Client: The target is a putative pre-16S rRNA nuclease from Spiribacter: MSATGTYLGFDAGEKRLGVAVGETVTGHARALAVITCRQGTPDWSRLQGLIDDWSPEGLIVGIPRHADGRDSHSTRLAERFAGELARRSGGSVHRIDEHLSSHAARDAVRGRGQRPEVIDAEAARIILETWLSEHFP

The starting design is a minibinder of 63 residues: MSEKNRRARRRIMALSDSELESLIDFFFKLQNGTDRAHLALLDAGDVQEAKEGVFESMMDFFQ

Co-folded model of the target and the binder:
Amino acid sequence: MSATGTYLGFDAGEKRLGVAVGETVTGHARALAVITCRQGTPDWSRLQGLIDDWSPEGLIVGIPRHADGRDSHSTRLAERFAGELARRSGGSVHRIDEHLSSHAARDAVRGRGQRPEVIDAEAARIILETWLSEHFP
Amino acid sequence: MSEKNRRARRRIMALSDSELESLIDFFFKLQNGTDRAHLALLDAGDVQEAKEGVFESMMDFFQ
Repeated sequence: MSATGTYLGFDAGEKRLGVAVGETVTGHARALAVITCRQGTPDWSRLQGLIDDWSPEGLIVGIPRHADGRDSHSTRLAERFAGELARRSGGSVHRIDEHLSSHAARDAVRGRGQRPEVIDAEAARIILETWLSEHFP
Repeated sequence: MSEKNRRARRRIMALSDSELESLIDFFFKLQNGTDRAHLALLDAGDVQEAKEGVFESMMDFFQ
């Protein structure tokens, strides 16, 4: 059973980590930040700063998977991030499968000509809101 | 008003004082510390007004 309170959500990529923040009472989330990554490795000092500032009850990582459940490069990158996040933060890390909803959100934002940082942060928001709606309906 | 927002309102109205304080702190951080009005209402014992203010902040932040 997941604790009520504040949660952070993440969309891990090669060049950027999208970050969102939300909470369990309202079930809403908001895009919070984009952190630069080098080959999937985020600026951990900045990320730890966000974790310290928000003191989340849990950390939600989106895991992109094919519909048949097969792993991809993006899948392995996100899983690596989730593992490293757990080790570094000591916090509760939860995984959520990314399917069509995250892709549709990215496509809609891309269609509006938004910058990549906006796209990544919105993907993190959708990931987090999906998790909140599933665990606190 | 959406079904999600109606449920959020019901949950806000049902919060204990300590739970409300935690939610107010969340929105305070989200606004980068610029709005302390809701916390002042709760500290003064104006709990219903604090709850209404938090709901309005939610509506402002999330649509």

Where do they meet?

Consultant: Mainly along the target's stretch from Val21 to Arg30, two strands joined by a loop. The binder's first helix lies against that loop and reaches target Glu129, Phe136 and Pro137. Its second helix and the following loop cover target Glu23 and Trp54, while its fourth helix meets target Thr26 and His28 through Arg30. The structures and changes in binding described here are all predictions, with no measurement behind them.

Client: The first step pairs L23V in the second helix with K29R in the loop after it. What happens?

Consultant: Predicted binding is weaker, so the starting design remains the parent sequence, the one further mutations build on. Binder Leu23 rests on target Glu23 and Val25, while Lys29 lies against target Trp54 and hydrogen-bonds to the Asp53 backbone. A shorter valine may reach less well, but the variant has no reliable placement and neither mutation is isolated.

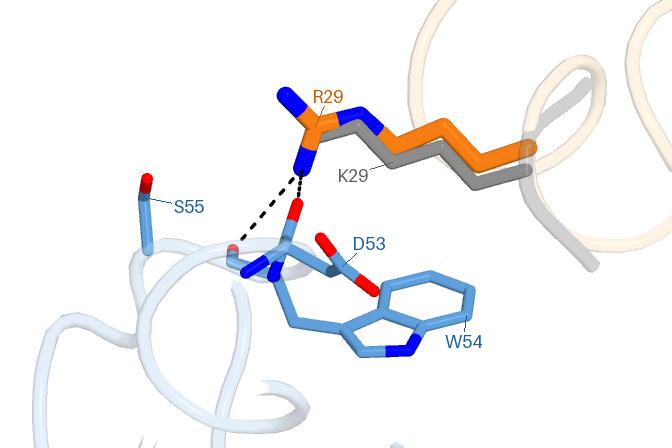
K29R near target Asp53, Trp54 and Ser55, with the old side chain gray, the new one orange and target residues blue. These views use one predicted model apiece and draw its polar contacts as dashes; the description keeps to bonds found in a majority of the models.

Client: What about F26W, in the second helix?

Consultant: It is predicted to impair binding. Binder Phe26 sits against target Thr6, Val21, Gly22, Glu23 and Trp54. The larger indole might crowd that patch, though the variant's position is too uncertain to tell.

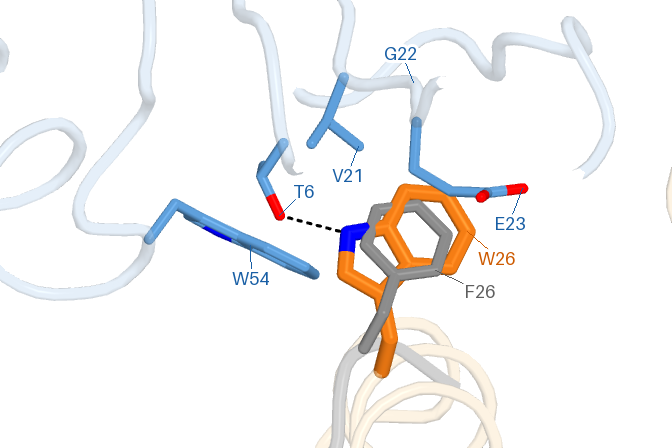
F26W with target Thr6, Val21, Gly22, Glu23 and Trp54.

Client: And A8K in the first helix with F61D in the fourth?

Consultant: Predicted affinity decreases. Binder Ala8 fits against target Thr26, and Phe61 leans on target Arg30 while hydrogen-bonding to it through its own backbone. No dependable complex emerges, but putting charges at these nonpolar contacts plausibly costs packing at either or both.

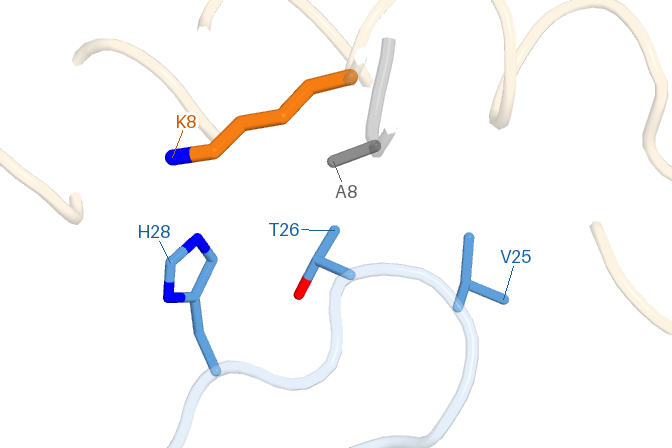
A8K beside target Val25, Thr26 and His28.

Client: How does I12L fare, in the first helix?

Consultant: The modelled interaction gets weaker. Binder Ile12 only grazes target Val25 and Thr26, and the leucine variant cannot be placed with confidence, so the contacts leave this unexplained.

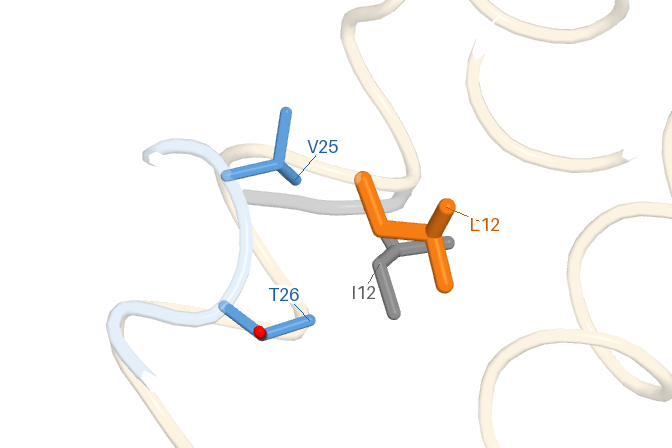
I12L beside target Val25 and Thr26.

Client: What does F62N do in the fourth helix?

Consultant: This variant is expected to be a weaker binder. Phe62 covers target His28, Ala29 and Arg30, whereas asparagine makes no lasting contact. Binder Arg7 picks up target Pro137, but that apparently cannot replace a broad ring lying across the strand.

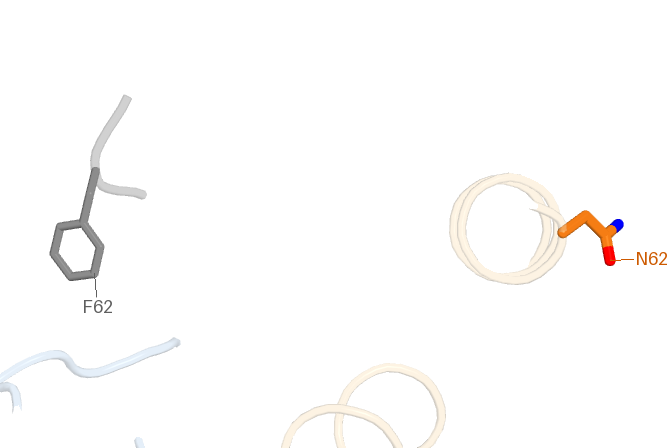
F62N, with the old binder laid onto the new pose and no target residue close enough to draw.

Client: Suppose Phe26 becomes leucine, F26L?

Consultant: Predicted binding is much weaker, with no trustworthy arrangement of the complex. A branched side chain may fit poorly where the flat ring meets target Trp54 and the neighboring strands. That is an inference about leucine, and does not establish that a ring is required.

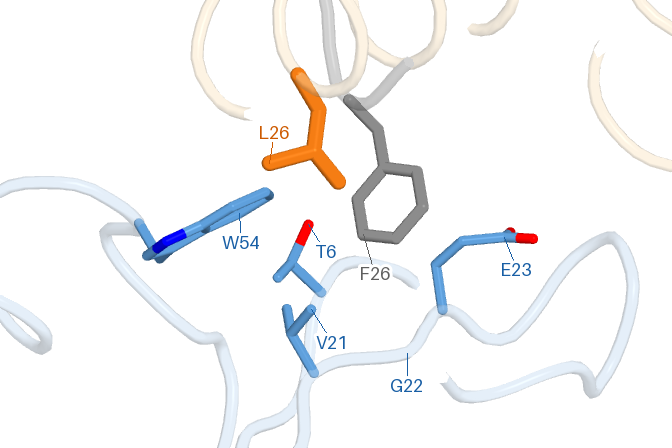
F26L laid onto the earlier design's pose, with target Thr6, Val21, Gly22, Glu23 and Trp54.

Client: What comes of D43N in the third helix and D46R in the following loop?

Consultant: Predicted affinity increases greatly, and this becomes the parent sequence. Neither position holds a contact with the target before or after. Removing two negative charges and adding a positive one could help the binder's fold or its long-range electrostatics, but direct contacts give no explanation, and the credit belongs to the pair.

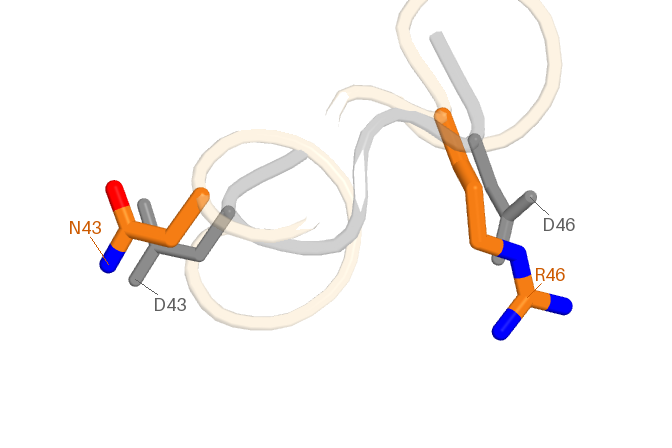
D43N and D46R, with no target residue near enough to draw.

Client: On that parent, what about Q31D in a loop and T34I in the third helix?

Consultant: The modelled interaction gets far weaker, so both are dropped. Old and new residues alike stay out of steady contact, yet binder Phe61 loses its packing against target Arg30. That suggests an indirect shift in how the binder sits.

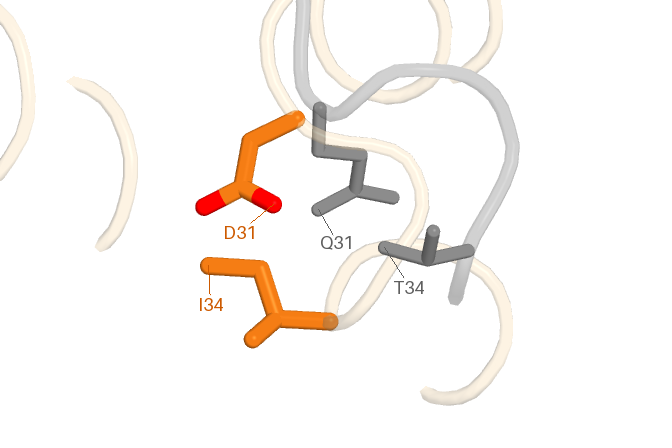
Q31D and T34I, with no target residue within drawing range.

Client: And E19Q with F26G, both in the second helix?

Consultant: Together they are predicted to improve binding, and both enter the parent sequence. Position 19 has no stable contact either way. Phe26 in the outgoing parent presses on target Thr6, Gly22, Glu23 and Trp54, while glycine merely brushes Thr6 and Trp54. Meanwhile binder Phe27 gains target Thr6 and Glu23, and Ile12 settles against target Val25. Binder Leu15 leaves Val25, and Met58 leaves target His28.

Removing the side chain may allow a repacking that tryptophan and leucine do not. However, those mutations belong to a different parent, and E19Q could contribute here.

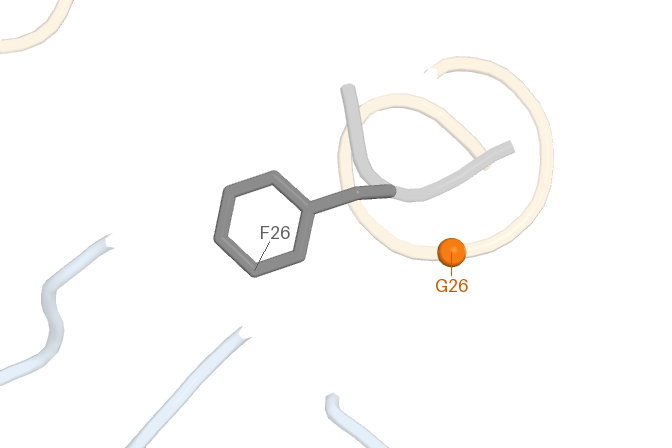
F26G, with the old binder laid onto the new pose and no target residue near enough to show.

Client: What if A8F accompanies F61D?

Consultant: Predicted affinity decreases sharply. Binder Ala8 still meets target Thr26, and Phe61 now lies against target Val21, Arg30 and Trp54. The variant's placement is uncertain, but a ring may be too large at position 8, and aspartate is a poor match for valine and tryptophan surfaces. Their effects cannot be separated.

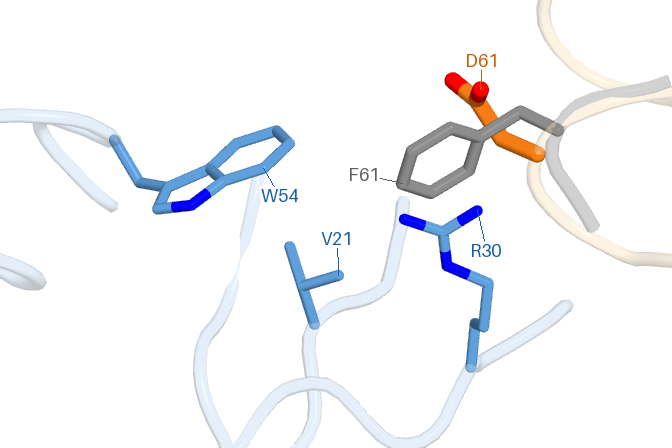
F61D laid onto the earlier design's pose, with target Val21, Arg30 and Trp54.

Client: How does T34I behave alone?

Consultant: It is expected to be a much weaker binder. Thr34 has no persistent target contact, and the variant finds no convincing pose. This implicates T34I in the earlier loss alongside Q31D, perhaps because threonine supports the binder's local structure.

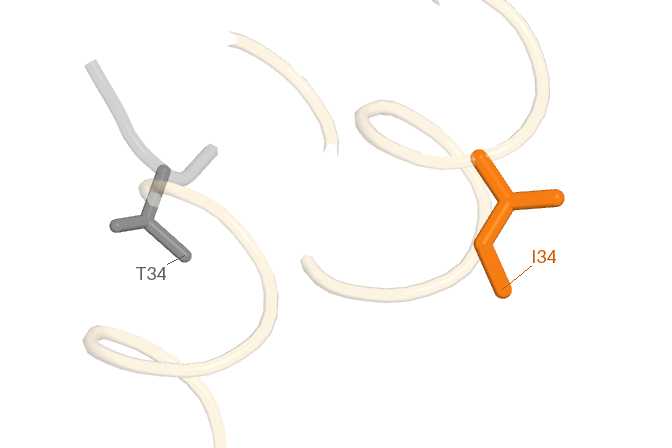
T34I laid onto the earlier design's pose, with no target residue close enough to draw.

Client: What about K4L, in the first helix?

Consultant: Predicted binding is weaker. Binder Lys4 lies along target Gly27 and His28, hydrogen-bonds to the Gly27 backbone and forms a salt bridge with Glu129. Leucine keeps the packing but loses the polar links, suggesting that the charged tip matters. Elsewhere, binder Arg11 gains a hydrogen bond to the target's Thr24 backbone, and Phe27 loses target Thr6.

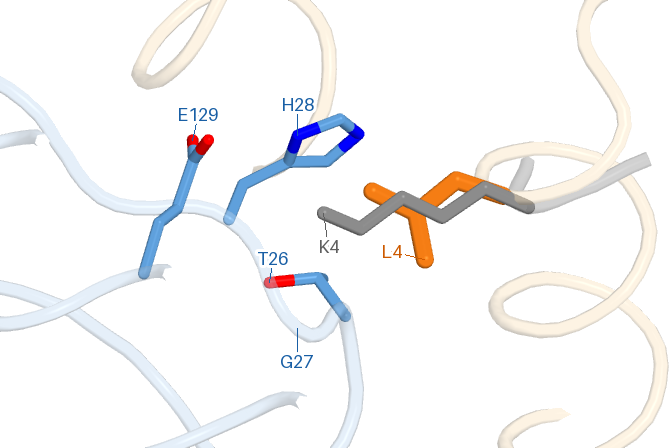
K4L with target Thr26, Gly27, His28 and Glu129.

Client: And K4R together with its neighbor N5D?

Consultant: The pair is predicted to impair binding. Arginine keeps the salt bridge to target Glu129 and both touches and hydrogen-bonds to His28, but gives up Gly27. Binder Asp5 bonds to His28 as Asn5 does. Lysine may suit the Gly27 backbone better, or the new negative charge may be the cost.

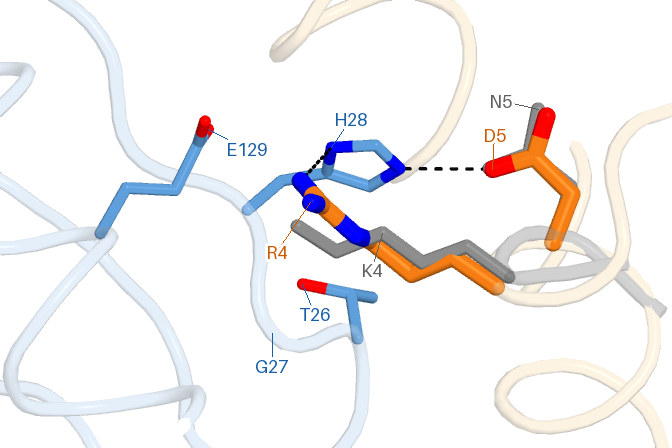
K4R and N5D with target Thr26, Gly27, His28 and Glu129.

Client: What follows from D35R, in the third helix?

Consultant: The modelled interaction gets stronger, and the mutation joins the parent sequence. Neither side chain engages the target steadily. Binder Lys29 gains a hydrogen bond to the target's Asp52 backbone, while Phe27 loses target Thr6. Again an aspartate outside the contact surface is replaced, so a charge effect is plausible, though unproven.

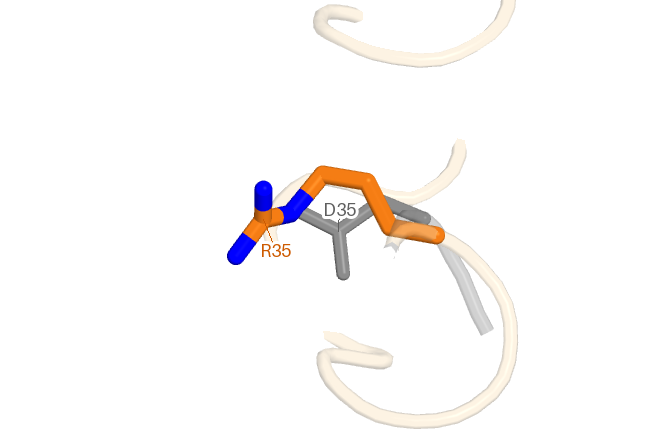
D35R, with no target residue near enough to show.

Client: How does A8Q do on this parent?

Consultant: Predicted binding is far weaker. Glutamine keeps alanine's contact with target Thr26 and adds hydrogen bonds to the Thr26 backbone and His28. But binder Lys4 loses its hold on target Gly27, and Asn5 loses its bond to His28. The longer side chain seems to make its bonds at its neighbors' expense.

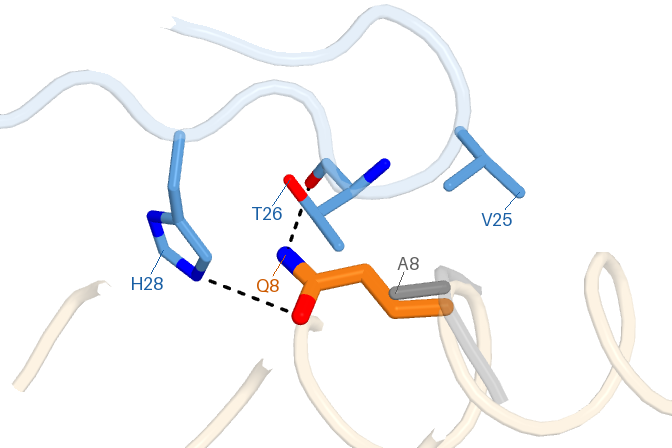
A8Q beside target Val25, Thr26 and His28.

Client: And the loop mutations K29R and L30F?

Consultant: Predicted affinity decreases, so neither is kept. Arginine retains lysine's hydrogen bond to target Ser55, trades the Asp52 backbone for that of Asp53, and rests on Trp54. Phenylalanine keeps leucine's contact with target Asp53 and adds Trp54. Both steps containing K29R lose ground, but neither isolates it, and the extra packing here brings no net benefit.

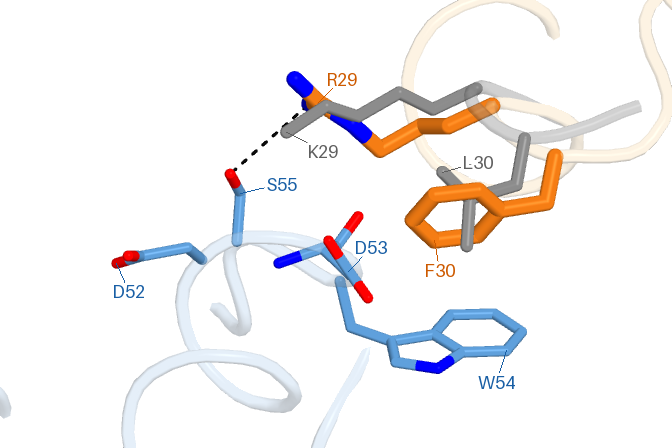
K29R and L30F with target Asp52, Asp53, Trp54 and Ser55.

Client: Where does that leave the design?

Consultant: The best design carries E19Q, F26G, D35R, D43N and D46R, and its predicted binding is much stronger than at the start, with a confidently modelled interface. Its sequence is: MSEKNRRARRRIMALSDSQLESLIDGFFKLQNGTRRAHLALLNAGRVQEAKEGVFESMMDFFQ

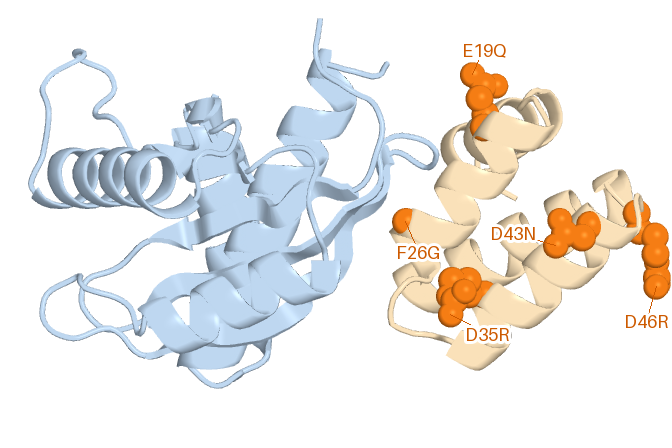
The final complex, with the target pale blue, the binder pale orange and side chains that differ from the start as orange spheres.

Client: What does this target want from a binder?

Consultant: In the first helix, the predictions favor Lys4 reaching target Gly27 and Glu129, Asn5 bonding to target His28, and a small Ala8 against target Thr26. Binder Arg11, Ile12, Leu23 and Met58 surround target Val25. They also favor aromatic cover, with binder Phe27 on target Glu23 and Trp54, Phe61 on Val21, Arg30 and Trp54, and Phe62 across the strands, where the evidence is most direct. Binder Lys29 supplies hydrogen bonds to target Asp52 and Ser55.

Glycine at binder position 26 is favored in company with Gln19, as is a less acidic surface in and after the third helix. The predictions argue against bulk at position 8, leucine at 4, 12 or 26, tryptophan at 26, isoleucine at 34, and small polar replacements for the fourth helix's rings.